# Tuning a nanobody against a bacterial iron-sulfur protein domain

The target was a bacterial protein, or possibly one domain of it, with a high-potential iron-sulfur family profile.

Target sequence: MAQSTTELKKRAEEVDLSAESTNDDICGNCKYYQEMTDGIGYCAHRQVDMVVGEPWWCKLWEPDKETEAARKKG

The binder was a 115-residue nanobody, numbered sequentially rather than by an antibody scheme.

Starting design: QVQLQESGGGLVQAGGSLRLSCAASGSVDSDYNMTWYRQAPGKQREWVATMGNGGQILYASSVEGRFTLSRDNAKNTVYLQMNSLKPEDTAVYYCNLFESDESYWGQGTQVTVSS

Modelled complex:
């Protein structure tokens, strides 16, 4: 079923989707992020399920494997 | 573990059609997210189309209106119907299943469109 603009905005609000992050946690290094093209990807989290910007962030953010490993090495 | 197998590639004349299949086996949820990418020699991998786990279907602008995704859940297979093919569509097409930071790739299927 195609998603309406209203439904997308509601989900974005529910997860505090922001066009910008103030730290290094971004959609681009989130475990749910799948790259589509430069700077744009699909968020596979079931509560998001929409196109997002790579530098964006939401409150459901979790590190992908590369970021998690890099941060553990300190 | 998930294994993917692409099929349906081949040689076709410009203006022709092909249907690619990506069959998934293993421990796959019924609403998994499947993406087609393509890569021509000497070029970066290009996103083609995504069938999201919530039913959203997205196409790259270069293929929108010509390519159509569909799914047969009984067969765990996603199809990419490619119509009005152009020489610039020539590439190896890969299907990808993405699930919580796990990315599974098929071996790829060659599509060659001659002028």
């Amino acid at each position: 079923m195609a998603q309406s603009t209203t439904e997308l905005k509601k989900r974005a609000e529910e997860v505090d989707l922001s066009a910008e992050s103030t730290n290094d946690d971004i959609c681009g290094n989130c475990k749910y992020y799948q790259e589509m093209t430069d700077g744009i990807g699909y968020c596979a989290h079931r509560q998001v399920d929409m196109v997002v910007g790579e530098p964006w962030w939401c409150k459901l953010w979790e590190p992908d494997k590369e970021t998690e490993a890099a941060r553990k090495k300190g | 573990q998930v294994q993917l197998q692409e099929s349906g590639g081949g040689l076709v004349q410009a203006g022709g059609s092909l249907r690619l299949s990506c069959a998934a086996s293993g421990s796959v949820d019924s609403d998994y997210n499947m993406t087609w990418y393509r890569q021509a020699p000497g070029k970066q991998r290009e996103w083609v189309a995504t069938m999201g786990n919530g039913g959203q279907i997205l196409y790259a602008s270069s293929v929108e209106g010509r390519f159509t995704l569909s799914r047969d859940n009984a067969k765990n297979t996603v199809y990419l119907q490619m119509n009005s093919l152009k020489p610039e569509d020539t590439a190896v097409y890969y299907c990808n299943l993405f699930e919580s930071d796990e990315s599974y790739w098929g071996q790829g299927t060659q599509v060659t469109v001659s002028s």

The target's site combined strand residues, including Q34, M36, Y42, D49 and V51, with loop residues such as Q3, K31, Y32, A44 and R46. Every structure and binding effect here is a prediction, plausible but unmeasured. Each candidate changed the best nanobody so far, called the working design, and was compared with it.

## 1. G52H/L58G/D101P

Together, these changes were predicted to destabilize the complex. In CDR2, L58 had rested against target M36 and V51, while the backbone of D101 in CDR3 had hydrogen-bonded to target K31. Glycine removes a packing side chain, proline removes a backbone donor, and histidine adds bulk. Any could have mattered, but no reliable pose emerged.

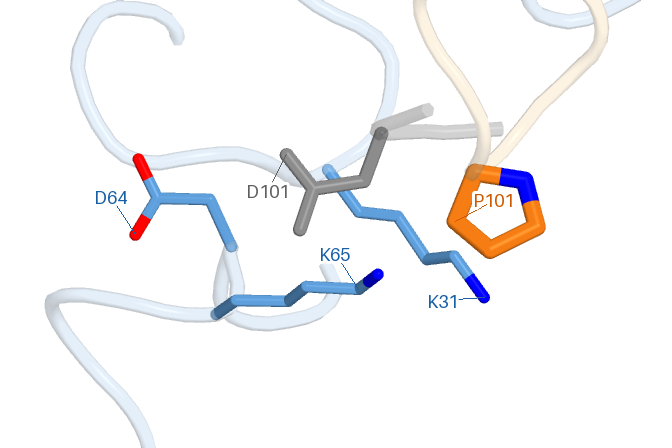
D101P near target K31, D64 and K65, overlaid on the earlier pose, with the old side chain gray, the new one orange and target residues blue. The close-ups each come from a single predicted structure, whose polar contacts are dashed; only those that persist from model to model count as bonds in the text.

## 2. F98Y

This CDR3 change left predicted stability about the same. F98 had packed against target Y32, Y33, Q34 and A44. Tyrosine kept Y32 and Q34 and hydrogen-bonded to the target's K31 backbone, while binder N33 lost its contacts. Gains and losses may have balanced, and phenylalanine stayed.

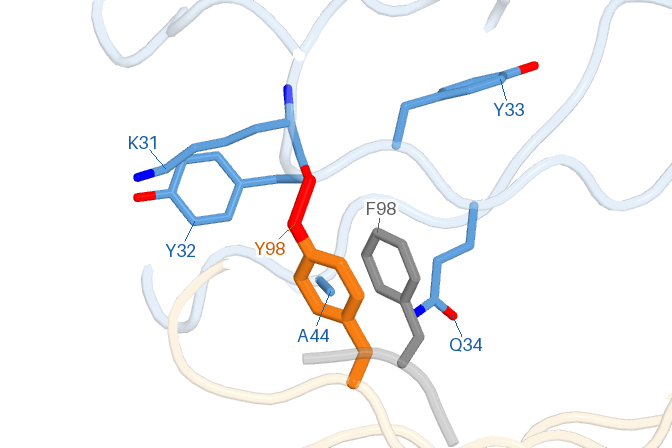
F98Y beside target K31, Y32, Y33, Q34 and A44.

## 3. G54P

Proline here was predicted to destabilize the complex. G54 had only grazed target Y42 and D49, and the candidate had no dependable pose. Proline's restricted backbone may have suited this part of CDR2 poorly.

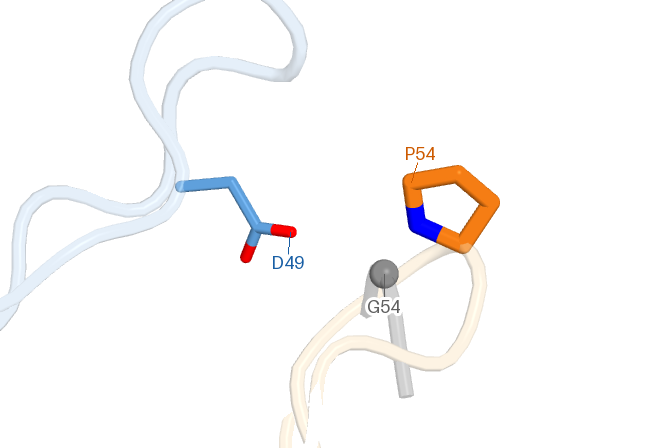
G54P near target D49.

## 4. D31N/G52R

Predicted destabilization followed this pair. D31 in CDR1 had formed a salt bridge with target R46, which neutral asparagine cannot make. Arginine put a long side chain where G52 had skimmed target Y42 and D49. Without a trustworthy pose, lost charge and crowding both remained possible explanations.

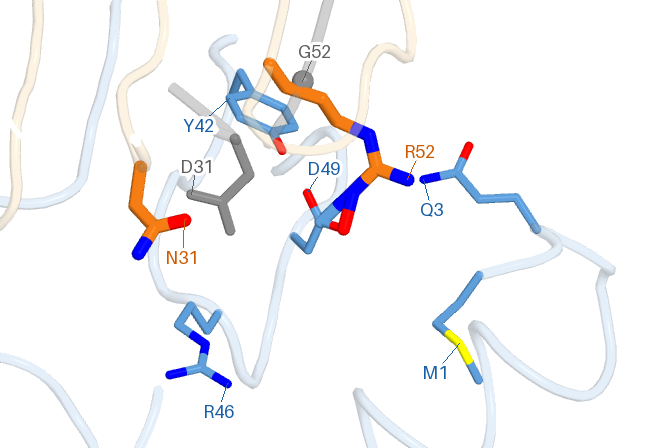
D31N and G52R with target Q3, Y42, R46 and D49.

## 5. F98D

Aspartate was predicted to destabilize the complex. No convincing pose was found, but a small, charged group probably could not replace an aromatic ring against target Y32 and A44. Tyrosine, which kept the ring, had been tolerated.

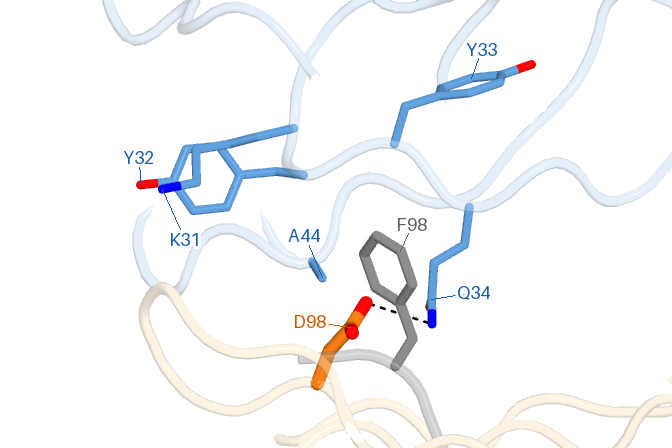
F98D among target Y32, Y33, Q34 and A44.

## 6. N96I

Predicted stability scarcely moved with this CDR3 change. N96 had hydrogen-bonded to target Q34, whereas isoleucine found no lasting partner, and contacts shifted around target Y42 and A44. That hydrogen bond appeared dispensable, though N96 was retained.

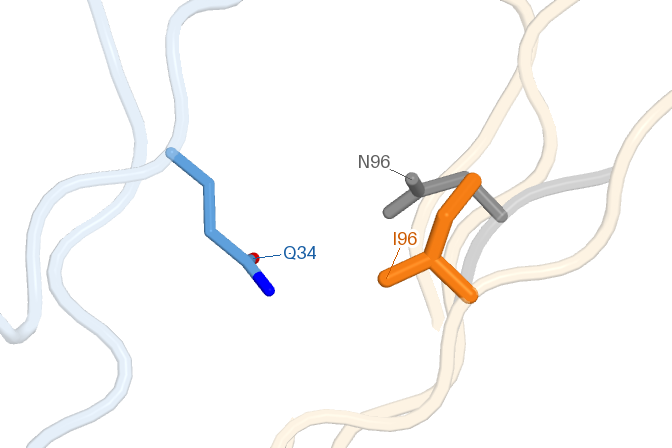
N96I near target Q34.

## 7. D31E/G52H/G54I

The combination was predicted to destabilize the complex. Glutamate preserved the charge facing target R46 but lengthened its reach, while bulky residues replaced the glycines near target Y42 and D49. Crowding in CDR2 was plausible, though the pose was too uncertain to tell.

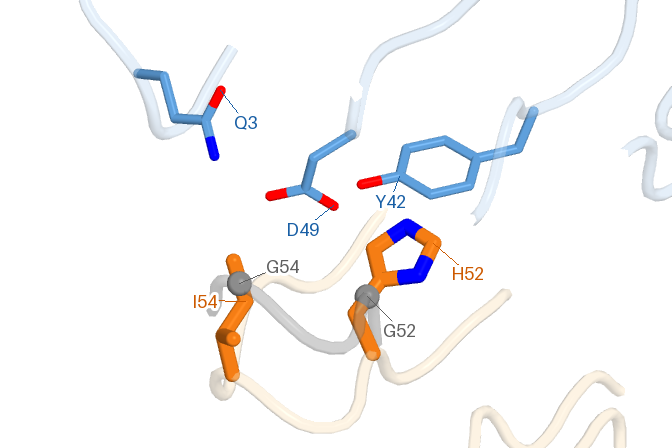
G52H and G54I near target Q3, Y42 and D49.

## 8. Q56N

Shortening this CDR2 side chain was predicted to be roughly neutral. Asparagine kept glutamine's packing on target Q3 and added a hydrogen bond to target Y42. Binder N53 lost its backbone bond to Y42, possibly offsetting the gain, and the change was not kept.

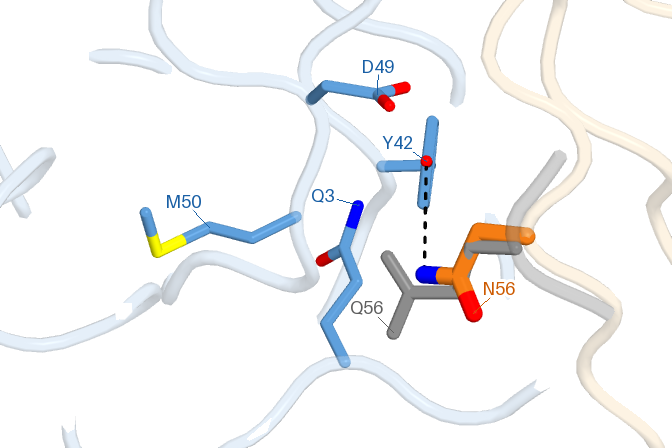
Q56N with target Q3, Y42, D49 and M50.

## 9. G52K/F98V

Destabilization was predicted for this pair. Lysine might have reached target D49, but it needs far more room than glycine, and valine offers less packing surface than F98 had presented to target Y32 and A44. No credible pose was available to separate these effects.

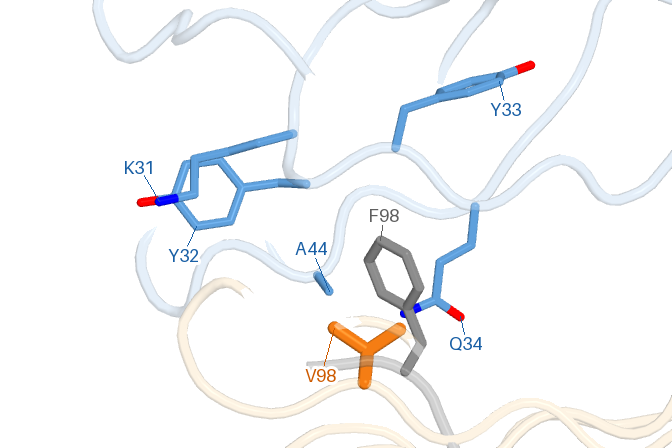
F98V facing target Y32, Y33, Q34 and A44.

## 10. N53F/F98W

These changes were predicted to stabilize the complex, and both entered the working design. N53 in CDR2 had hydrogen-bonded to target Y42 and the A44 backbone. Phenylalanine instead lay against target A44, R46 and D49, with its backbone bonded to D49. W98 covered target K31, Y32 and A44.

Charged residues such as lysine and arginine also have hydrocarbon stretches against which a ring can lie. Broader packing may therefore have outweighed the lost bonds, although neither change was tested alone.

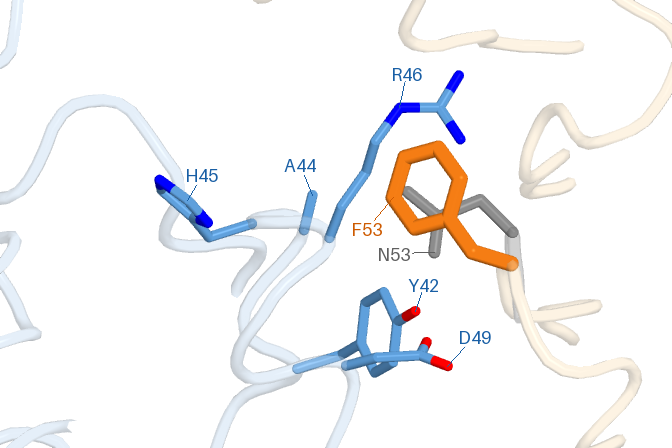
N53F beside target Y42, A44, H45, R46 and D49.

## 11. Q56Y

Tyrosine made little difference to predicted stability. It exchanged glutamine's hydrogen bond to target Q3 for packing on the same residue, apparently an even trade. The working design kept Q56.

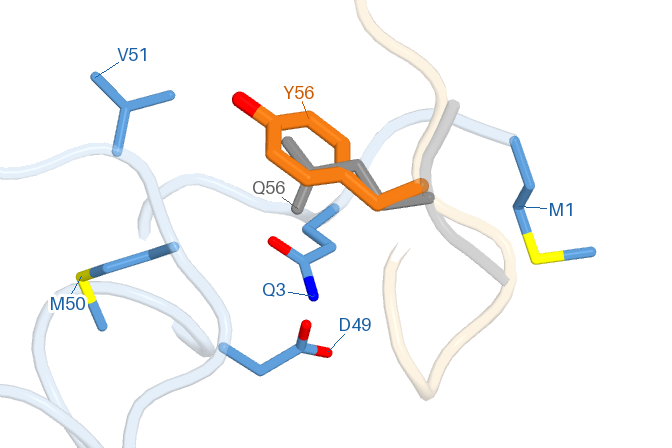
Q56Y near target M1, Q3 and D49.

## 12. L58Y

This change was predicted to stabilize the complex and was carried forward. In the working design, leucine packed only against target V51, whereas tyrosine spanned target M36, Y42 and V51. The larger ring probably covered this hydrophobic strand surface more fully. As a lone change, it could take the credit.

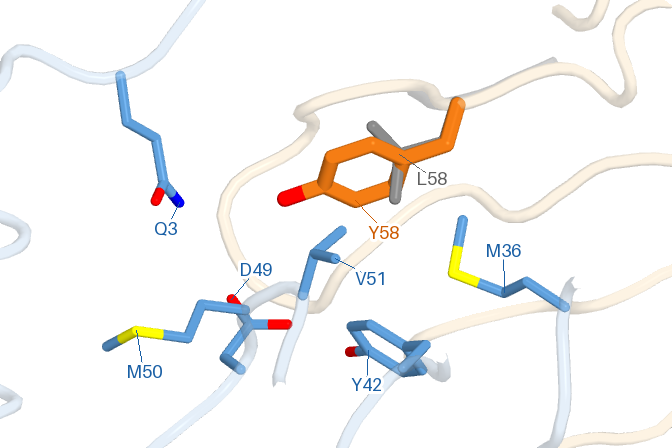
L58Y against target M36, Y42 and V51.

## 13. F53H

With histidine, predicted stability was essentially unchanged. It preserved phenylalanine's packing on target R46 and D49 and added hydrogen bonds to target Y42 and the A44 backbone, while binder Y58 and D101 lost some contacts. Either ring seemed to fit, and F53 remained.

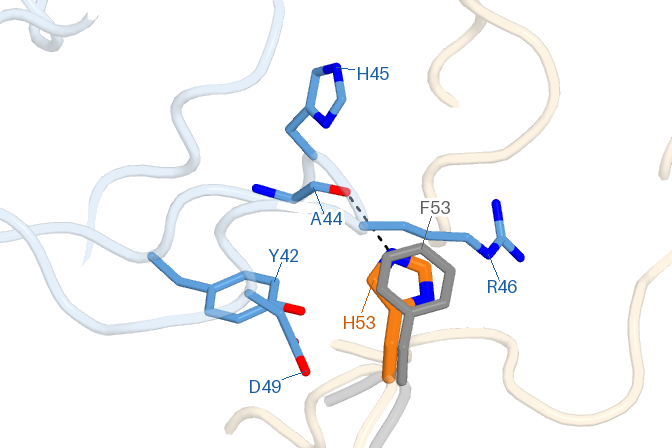
F53H with target Y42, A44, R46 and D49.

## 14. N33P/G52N/Q56Y

Stabilization of the complex was predicted for this trio, which became the working design. In CDR1, P33 packed on target Y42, which N33 had only brushed. N52 packed against target Y42 and D49 and hydrogen-bonded to target Q3 and D49, far more than glycine had done. Y56 gave up glutamine's bonds to those same partners but still packed on Q3.

A compact amide may have suited position 52 better than the larger residues tried earlier. Q56Y alone had been neutral, hinting that the other changes mattered, but their shares were unresolved.

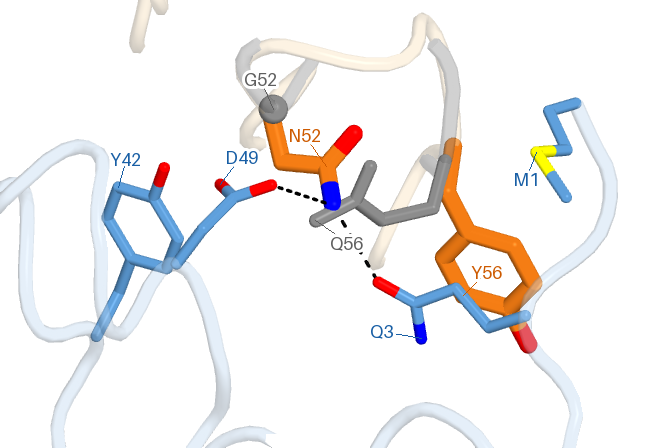
G52N and Q56Y with target M1, Q3, Y42 and D49.

## 15. G54N/G55L

This CDR2 pair neither stabilized nor destabilized the predicted complex appreciably. N54 gained a hydrogen bond to target D49, which glycine had hardly reached. L55, like G55, made no persistent target contact. Neither was adopted.

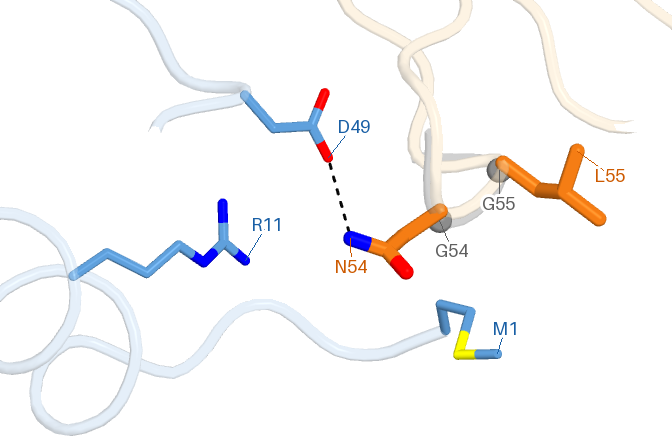
G54N and G55L near target M1, R11 and D49.

## 16. G54N

On its own, G54N was also predicted to be about neutral. Asparagine hydrogen-bonded to target D49 and made packing and backbone contacts with target M1. These additions did not explain the flat result, and G54 stayed.

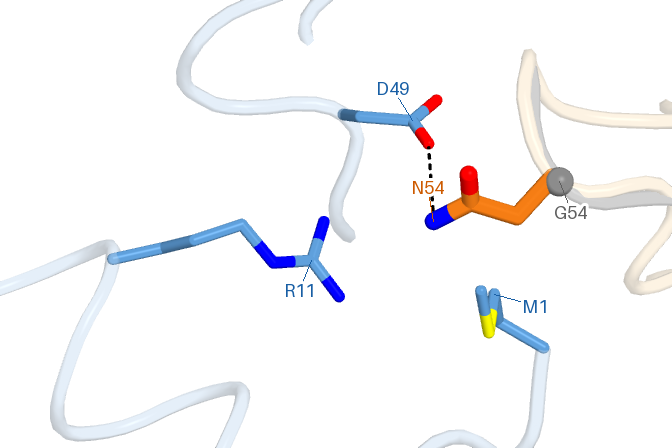
G54N with target M1, R11 and D49.

## 17. N52G/S103E

The complex was predicted to be destabilized by these changes, and both were dropped. Restoring glycine removed N52's hydrogen bonds to target Q3 and D49 and most of its packing. In CDR3, E103 only grazed target Q34, where serine had made no regular contact. Losing N52 was the likelier cause, though it was not isolated.

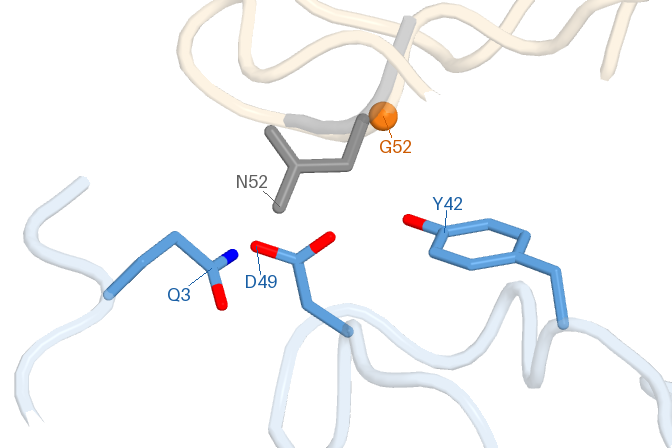
N52G near target Q3, Y42 and D49.

## The resulting design

Candidate 14 was the best overall, carrying N33P/G52N/N53F/Q56Y/L58Y/F98W. It was predicted to form a far more stable complex than the starting design, with a confidently modelled interface.

Final design: QVQLQESGGGLVQAGGSLRLSCAASGSVDSDYPMTWYRQAPGKQREWVATMNFGGYIYYASSVEGRFTLSRDNAKNTVYLQMNSLKPEDTAVYYCNLWESDESYWGQGTQVTVSS

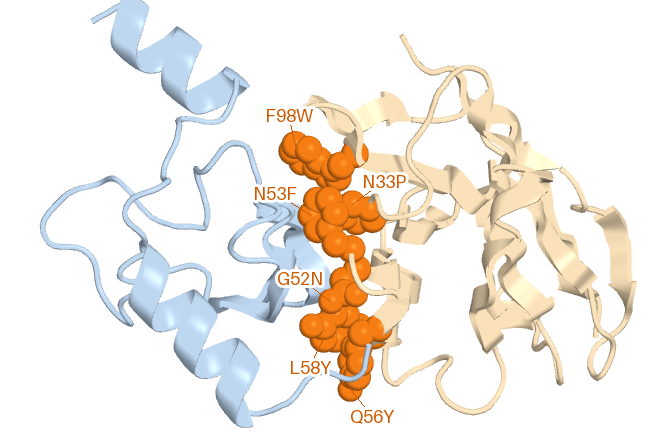
The final complex, with the target pale blue, the binder pale orange and side chains that differ from the start as orange spheres.

## What this target wants from a binder

The predictions favored rings at three binder positions: tyrosine at 58 over target M36 and V51, phenylalanine or histidine at 53 against target R46 and D49, and an aromatic residue at 98 against target Y32. They also favored, though only in combination, a compact asparagine at 52 linking target Q3 and D49, and proline at 33 against target Y42.

Around these, the final model retained binder D31's salt bridge to target R46, W47's packing on target M36, and hydrogen bonds from binder T35, Y37 and D101 to target Q34, E35 and K31, respectively. Binder positions 56 and 96 tolerated the alternatives tried.

The clearest things to avoid were proline at 54 and aspartate at 98. Histidine, arginine or lysine at 52, and changes to D31, appeared only in unfavorable combinations, so they were suspect but unproven. Extra hydrogen bonds often brought no predicted gain, whereas every improvement included added packing.